# An antibody Fv against a cysteine rich repeat protein from Bauldia sp.

The target, possibly a single domain of the protein: MAAAIFALCGLLGATGLHAETIGYGQAIRTLTSACGADLQRNCSGVKPGGGAIQACMAKHKADVSPNCIATVQVVFDLIAKRAEAQAAAPSLCANDARRHCSEFREGNARVLRCLIRPDIYRGVSKKCKQALTDAGWD

The starting Fv: VH: EVQLQESGPSLVKPSQTLSLTCSVTGVSISGQLWNWIRKFPGNKFEYMGYIFDFIFEKYNPSLKSRISFTRDTSKNQFYLKLNSVTTEDTATYYCAIIGKRIWGAGTTVTVSS VL: DVVMTQSPVSLPVSLGDQASISCRSSQSLVSSSGNTYLHWFLQKPGQSPKLLIYKVSIRFSGVPDRFSGSGSGTDFTFKISRVEAEDLGVYFCFQSNQGHKTFGGGTKLEIK

Folding the sequences together gives this model.
Amino acid sequence: MAAAIFALCGLLGATGLHAETIGYGQAIRTLTSACGADLQRNCSGVKPGGGAIQACMAKHKADVSPNCIATVQVVFDLIAKRAEAQAAAPSLCANDARRHCSEFREGNARVLRCLIRPDIYRGVSKKCKQALTDAGWD
Amino acid sequence: EVQLQESGPSLVKPSQTLSLTCSVTGVSISGQLWNWIRKFPGNKFEYMGYIFDFIFEKYNPSLKSRISFTRDTSKNQFYLKLNSVTTEDTATYYCAIIGKRIWGAGTTVTVSS
Amino acid sequence: DVVMTQSPVSLPVSLGDQASISCRSSQSLVSSSGNTYLHWFLQKPGQSPKLLIYKVSIRFSGVPDRFSGSGSGTDFTFKISRVEAEDLGVYFCFQSNQGHKTFGGGTKLEIK
């Protein structure tokens, strides 16, 4: 069930690695699927913007399905892990960047683009490959 | 350069509400995971919870009945309120951003009569 | 809650000595993907905490080679191979695997 969420488009560059994190787009789709009925039931008249939907869901928390509650908790934990992974990826890939991308100086975007090139990525360490996948940068 | 600065009262009486502000420069608070953490006398840290943009606040269960987070993106600030404080809430309070590994300098709050 | 137990509380050393700090968790810190979310940071008086080690053993950029972390499951160790004056302060472990983050009680590294 949860694995199907990570299988699709954002992971086409992955070399069989499974992300332990989730991106914002996948998070929205997952929350919509798990909580759409709860939103419709409890918050149908609420216009988006300014945190209004979030406030409404908080107000009706006791009436929200167990599946929605559990899904919200998992999704936001995975978003937090994405942020941690993005902060850690430069350190996790430092040796690979020096070894394979030494022509680029400090600047995550340029080094990142180098590390994910197919001819370079093939020789990147498993540690760095996993770091790139978890950061959503593969 | 990203900078965080905590502000608020240094002294609060028991049973009152503690209100703290985290002012952020160098990055928008939208789309970031914001944390409040406190350090008690004796070097004991307690994670108070986090706020993600406009969507989600997750509180430490030990504080859930007393704590709330809010934010104001127009001022690029996020806030902590802790109700019904006791002397046990005397601590240095830090705001932080998970994804940037950046902490504020901290603000010390004493709860005393 | 995941309880983090850190020892010793105080670790007096001479400069150039090895320092070793233990951290134990009440639950496994291994995620479903096999990652272990145990981290270390240092706080010096009047300063913001500085993150040193990510996921057991990974040094953040700018952290000297003399700092290392090891361990698995519930038992973890942080080591400084040769203590320098700049290393003095209070060291903490913490976990981010499940629920809210929880912290060890700290180990004060100080000169004999």
């Amino acid at each position: 069930m949860a694995a199907a969420i990570f299988a699709l488009c954002g992971l086409l560059g992955a070399t069989g690695l499974h992300a332990e994190t989730i991106g914002y787009g996948q998070a929205i789709r997952t929350l919509t699927s798990a909580c759409g009925a709860d939103l419709q039931r409890n918050c149908s008249g609420v216009k988006p913007g300014g945190g209004a939907i979030q406030a409404c869901m908080a107000k009706h928390k006791a009436d929200v399905s167990p599946n929605c509650i559990a899904t919200v908790q998992v999704v936001f934990d995975l978003i937090a892990k994405r942020a941690e992974a993005q902060a850690a990826a430069p350190s996790l890939c430092a040796n690979d960047a020096r070894r394979h991308c030494s022509e680029f100086r400090e600047g995550n975007a340029r080094v990142l683009r180098c590390l994910i090139r197919p001819d370079i990525y093939r020789g990147v360490s498993k540690k760095c490959k996993q770091a790139l996948t978890d950061a959503g940068w593969d | 350069e990203v900078q965080l600065q905590e502000s608020g009262p240094s002294l609060v009486k028991p049973s009152q509400t503690l209100s703290l502000t985290c002012s952020v420069t160098g990055v928008s608070i939208s789309g970031q995971l914001w944390n409040w953490i406190r350090k008690f006398p004796g070097n004991k840290f307690e994670y108070m919870g986090y706020i993600f943009d406009f969507i989600f606040e997750k509180y430490n269960p030990s504080l859930k009945s007393r704590i709330s987070f809010t934010r104001d993106t127009s001022k690029n600030q996020f806030y902590l309120k802790l109700n019904s404080v006791t002397t046990e809430d005397t601590a240095t309070y830090y705001c932080a951003i998970i994804g940037k590994r950046i902490w504020g300098a901290g603000t010390t709050v004493t709860v005393s009569s | 809650d995941v309880v983090m137990t850190q020892s010793p509380v105080s670790l007096p050393v001479s400069l150039g000595d090895q320092a070793s700090i233990s951290c134990r968790s009440s639950q496994s810190l291994v995620s479903s993907s096999g990652n272990t979310y145990l981290h270390w940071f240092l706080q010096k008086p009047g300063q913001s905490p500085k993150l040193l080690i990510y996921k057991v053993s990974i040094r953040f950029s700018g952290v000297p080679d003399r700092f290392s972390g090891s361990g698995s499951g519930t038992d973890f160790t942080f080591k400084i191979s040769r203590v320098e004056a700049e290393d003095l302060g209070v060291y903490f472990c913490f976990q981010s695997n499940q629920g809210h983050k929880t912290f060890g009680g700290g180990t004060k590294l100080e000169i004999k």

Antibody residues are marked HC (heavy chain) or LC (light chain) and numbered sequentially along each chain. The site is largely helical, centred on target F76 to L92, with target E20, Y24 and the glycine-rich loop P48 to G51 nearby. Initially the heavy chain rests on target F76, I79, A80 and A83, while the light chain meets E20, K81, E84, A88 and L92.

All structures and outcomes here are computed predictions, with no experiment behind them.

## The light-chain loops and CDR-H3

Step 1 makes LC N35I and LC F60N, and the model finds the result less likely to bind than the start. LC N35 hydrogen-bonds to target E20, which an isoleucine side chain cannot do, while LC F60 only grazes target S91. The lost bond is a plausible cause, but the variant cannot be placed reliably, so its contacts are unknown.

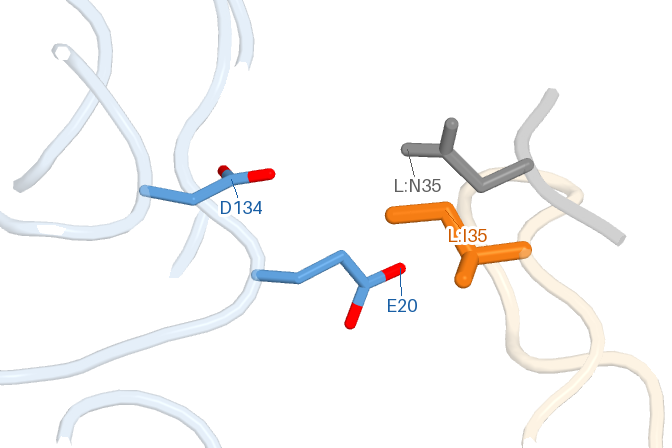
LC N35I near target E20 and D134, with the old side chain gray, the new one orange and target residues blue. Dashes in these pictures mark polar contacts in a single prediction; the discussion ignores those that don't recur across predictions.

Step 2 combines HC Y50L, LC S31T and LC Y37R, and binding is again predicted to be less likely. LC S31 and Y37 both hydrogen-bond to target E20, and the tyrosine also lies against target K81. Arginine might suit the glutamate, but it would bring positive charge beside that lysine. HC Y50 merely brushes target F76 and D77. The starting design stays.

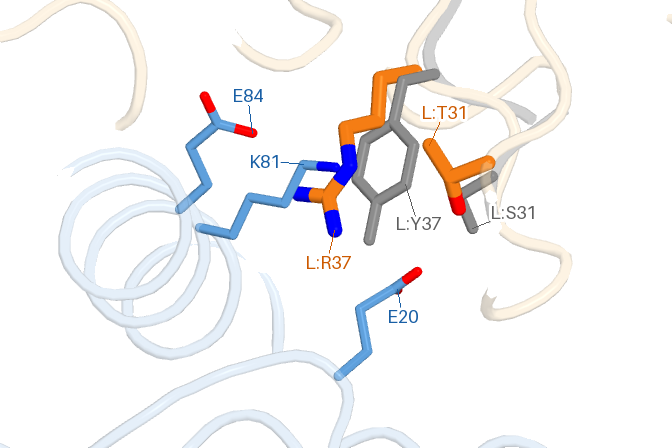
LC Y37R and S31T, laid onto the earlier pose, with target E20, K81 and E84.

With HC R101S and LC N97L, step 3 is far more likely to bind, by the model, and becomes the best design so far. LC N97 hardly reaches target K81, whereas the leucine hydrogen-bonds to it through its backbone, suggesting a better-seated loop. HC R101 skims target S91, and the serine has no lasting contact. Shedding a bulky positive side chain may help, but the two effects cannot be separated.

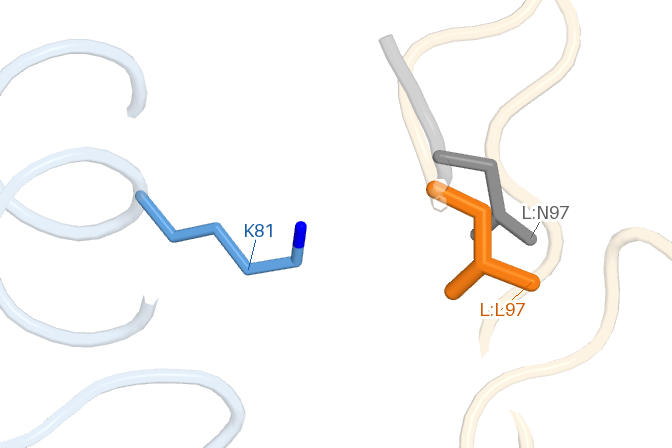
LC N97L beside target K81.

Step 4 tries LC S96G and LC L97P, which make predicted binding far less likely. Proline has no backbone NH and restricts the loop's shape, so it could disrupt the bond from LC L97 to target K81. LC S96 now only grazes K81, though glycine might loosen the same loop. Neither is kept.

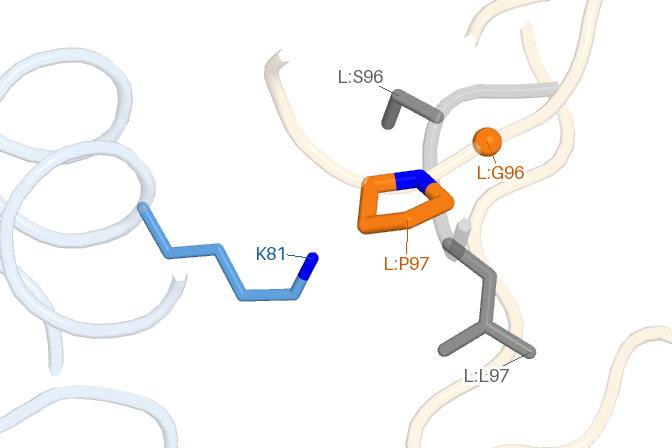
LC L97P and S96G, laid onto the earlier pose, with target K81.

## CDR-H2 and the helical face

Step 5, HC F52L with HC F54E, is far less likely to bind in the model than the step 3 design. HC F52 covers target I79 and A83, a nonpolar patch that leucine may fill less well. HC F54 shares a backbone hydrogen bond with target G50. Glutamate could keep that bond in principle, but it replaces a ring with a charge.

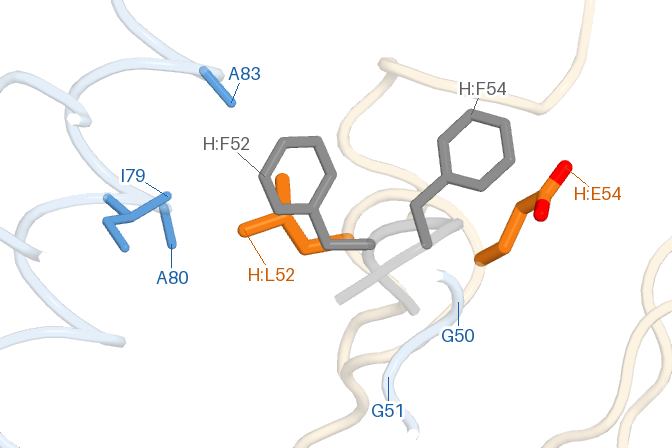
HC F52L and F54E, laid onto the earlier pose, with target G50, G51, I79, A80 and A83.

Step 6 brings HC L33Q, HC F54N and LC S33W, and the model rates binding far less likely. Glutamine puts a polar group where HC L33 sits on target A80 and A83, and asparagine removes the ring near target G50. Tryptophan may crowd the spot where LC S33 lightly meets target H18 and E20. Any of these could be responsible.

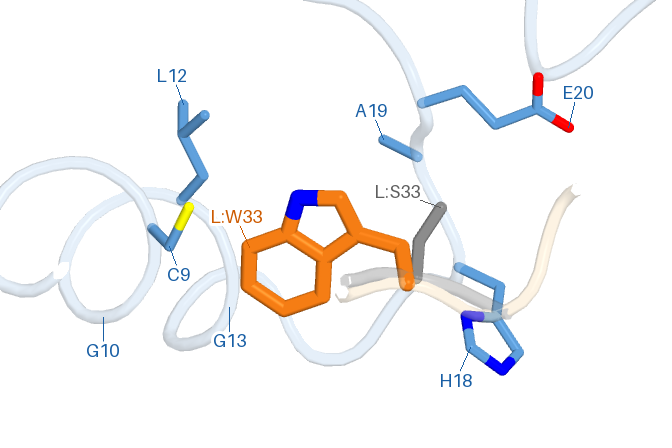
LC S33W, laid onto the earlier pose, with target residues including H18, A19 and E20.

After HC G99S and LC F60Y in step 7, the design is about as likely to bind, by the model. The serine settles against target E84, A87 and A88, which the glycine scarcely reached. The tyrosine keeps the phenylalanine's contact with target S91 but loses A88. Gain and loss may cancel, and the step 3 design remains the best so far.

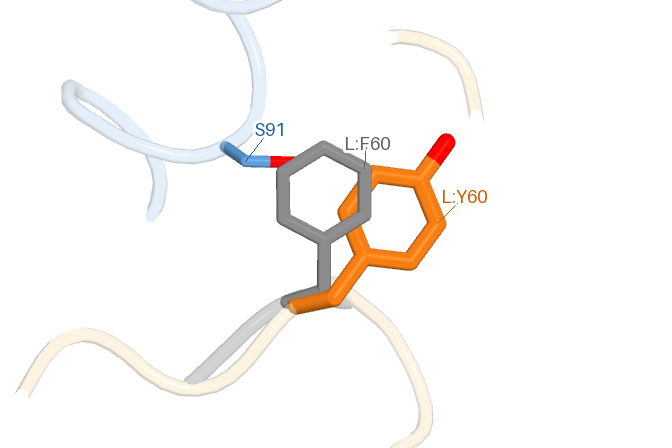
LC F60Y beside target S91, with the old binder laid onto the new pose.

Step 8 pairs HC Q32K with HC F54D and comes out far less likely to bind in the prediction. HC Q32 has no stable target contact, and HC F54 bonds to target G50 through its backbone, so the contacts alone do not explain this. Still, every small or charged polar replacement of that ring has accompanied a large drop, hinting that the ring helps position the loop.

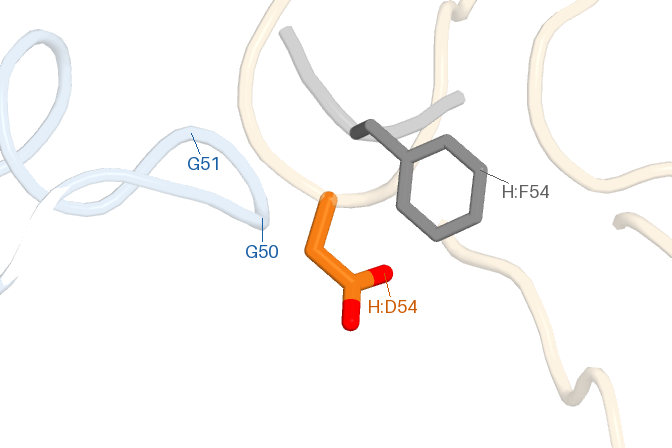
HC F54D, laid onto the earlier pose, with target G50 and G51.

In step 9, HC F56Y and LC F60T leave the Fv far less likely to bind, by the model. HC F56 nestles against target F76 and I79, where a hydroxyl could be costly to bury. LC F60 lies across target A88 and S91, which threonine would cover less fully than either aromatic tried there.

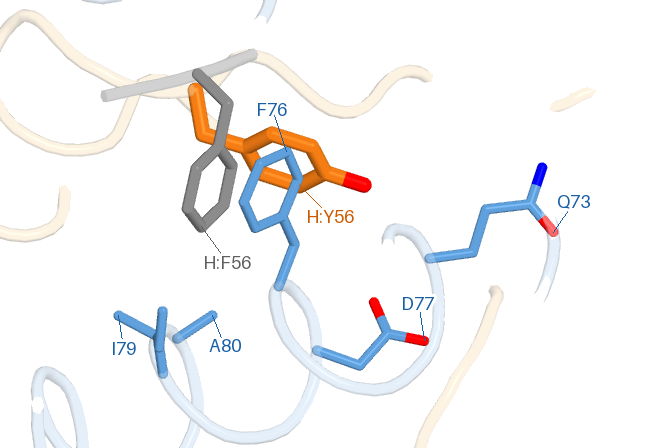
HC F56Y, laid onto the earlier pose, with target Q73, F76, D77, I79 and A80.

Step 10 makes HC L33G and HC F56D, and modelled binding is far less likely. Glycine removes the side chain resting on target A80 and A83, while aspartate presents a charge to target F76 and I79. Both probably undermine the hydrophobic contact, although no trustworthy pose confirms it.

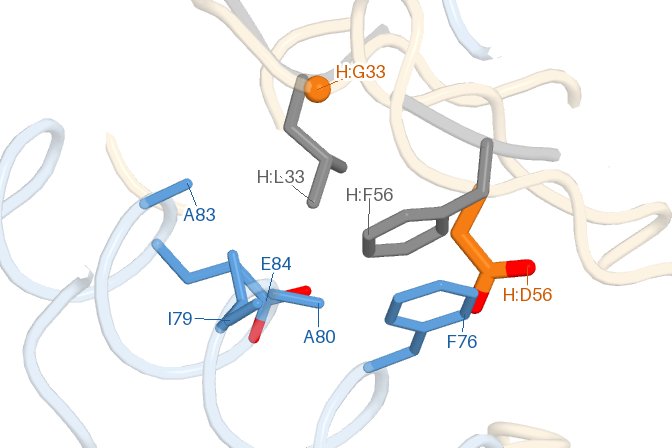
HC F56D and L33G, laid onto the earlier pose, with target F76, I79, A80, A83 and E84.

## CDR-H1 and CDR-H3

Step 11 adds HC G31D and HC K100S to the step 3 design; the model finds it more likely to bind, and both are kept. HC K100 leaned on target A87, whereas the short serine hydrogen-bonds to that residue's backbone. HC position 31 has no steady contact before or after.

The surroundings shift too. Target E84 loses its salt bridge to LC K101 but gains hydrogen bonds from HC N35 and the HC G99 backbone. HC E57 comes against target G49, and HC F52 leaves target A83. The benefit may lie in this wider resettling.

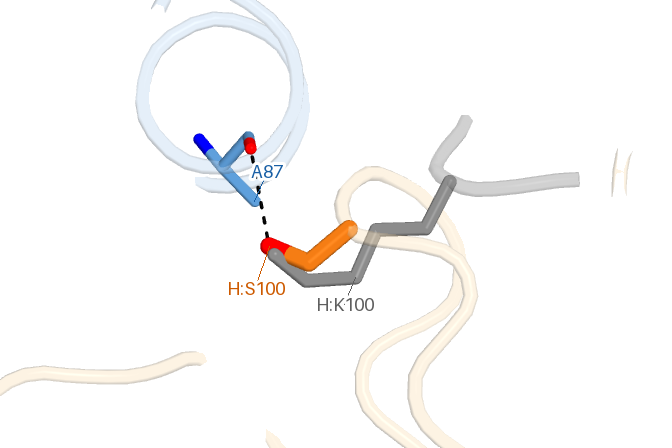
HC K100S beside target A87.

## CDR-H2 and the glycine-rich loop

Step 12 introduces HC F54Y, E57I and S101E, giving a design the model considers far less likely to bind. HC F54 now rests on target P48 and bonds backbone to backbone with G49. HC E57 lies against target G49, hydrogen-bonds to the G51 backbone and uses its own backbone to bond to Q54. Branched, nonpolar isoleucine seems poorly suited to that network. HC S101 makes no persistent contact.

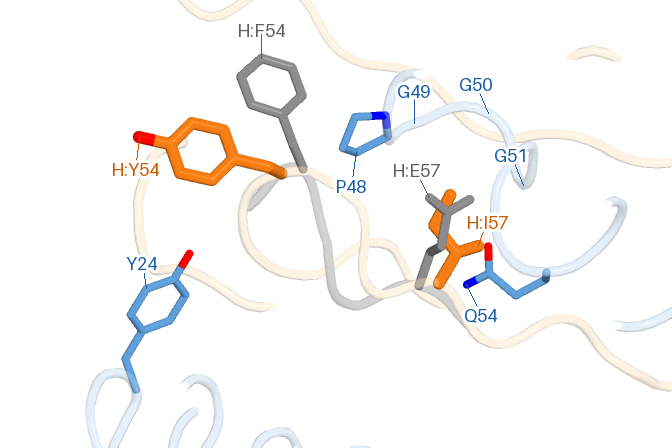
HC E57I and F54Y, laid onto the earlier pose, with target Y24, P48 to G51 and Q54.

Step 13 applies only HC F54Y and E57I, and it too is predicted far less likely to bind than the step 11 design. The drop therefore does not require HC S101E, which points to the positions facing target P48 to G51.

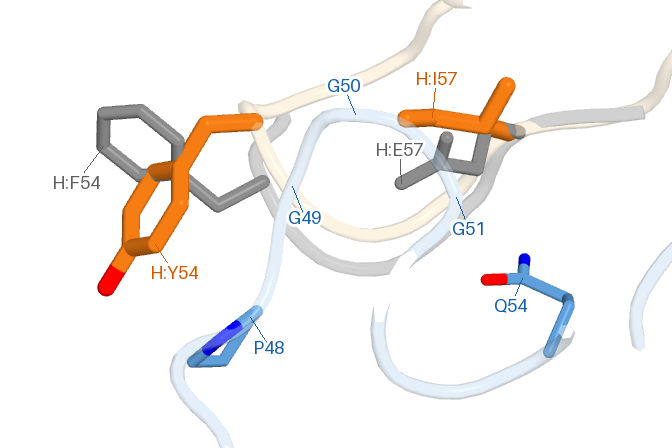
HC E57I and F54Y, laid onto the earlier pose, with target P48 to G51 and Q54.

Step 14 combines HC F54Y, K58Y and S101E; it is more likely to bind, by the model, and becomes the best design so far. HC Y54 stays on target P48, without the backbone bond to G49. HC Y58 gives up the lysine's salt bridge to target D77, and HC position 101 still has no steady partner.

Elsewhere, HC I55 gains packing against target I28, as do HC I98 and LC Y37 against E84. Lost are the HC N35 bond to target E84, the HC F52 contact with I79 and the HC F69 backbone bond to G50. No single change can take the credit, but tyrosine is tolerated at HC 54 here, making HC E57I the likely cause of the previous two drops.

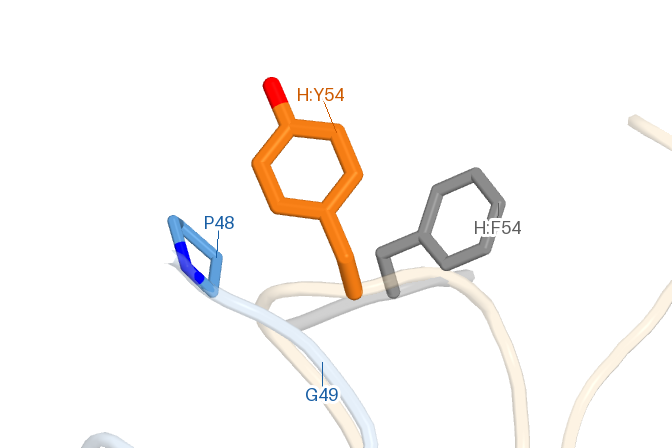
HC F54Y beside target P48 and G49.

## CDR-L1 and target E20

Step 15 tries HC Y59R and LC Y37D, and predicted binding becomes far less likely. LC Y37 hydrogen-bonds to target E20 and lies against E20, K81 and E84. Aspartate would remove the ring and place negative charge near both glutamates, a likely source of repulsion. HC Y59 only skirts target G50, G51 and Q54, though its replacement may also contribute.

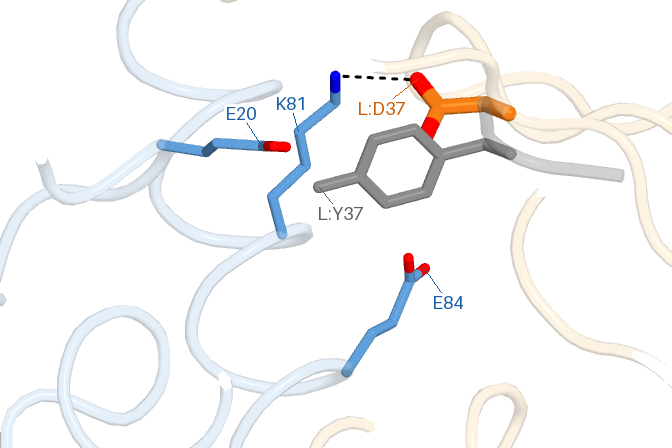
LC Y37D, laid onto the earlier pose, with target E20, K81 and E84.

## The whole interface

The best design overall comes from step 14: VH: EVQLQESGPSLVKPSQTLSLTCSVTGVSISDQLWNWIRKFPGNKFEYMGYIFDYIFEYYNPSLKSRISFTRDTSKNQFYLKLNSVTTEDTATYYCAIIGSEIWGAGTTVTVSS VL: DVVMTQSPVSLPVSLGDQASISCRSSQSLVSSSGNTYLHWFLQKPGQSPKLLIYKVSIRFSGVPDRFSGSGSGTDFTFKISRVEAEDLGVYFCFQSLQGHKTFGGGTKLEIK

It carries HC G31D, F54Y, K58Y, K100S and R101E, plus LC N97L. The model places it confidently and finds it far more likely to bind than the start.

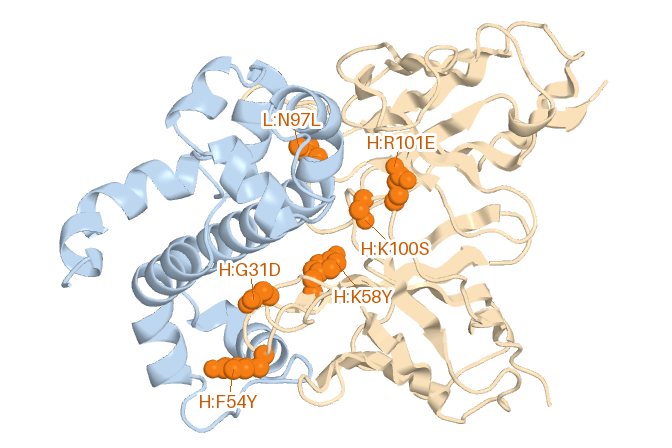
The final complex, with the target pale blue, the binder pale orange and side chains that differ from the start as orange spheres.

The predictions favor a hydrophobic heavy-chain centre. HC F56 ends up among target Y24, A27, I28, L31, V75, F76 and I79, supported by HC F52 on Y24, I55 on I28 and L33 on A83. At the target's glycine-rich loop, they favor an aromatic at HC 54 and a hydrogen-bonding glutamate at HC 57.

Around that centre, they favor neutral hydrogen-bond donors: LC S31, S33, N35 and Y37 for target E20, and LC Y54 and S96 for target E84. The preferred designs also have a small polar residue at HC 100 beside target A87, an aromatic at LC 60 by target S91, and leucine at LC 97 with its backbone bonded to target K81.

Since the changes came in groups, the cautions are inferences: avoid polar or smaller residues in the hydrophobic centre, isoleucine at HC 57, charge at LC 37, and glycine with proline at LC 96 and 97.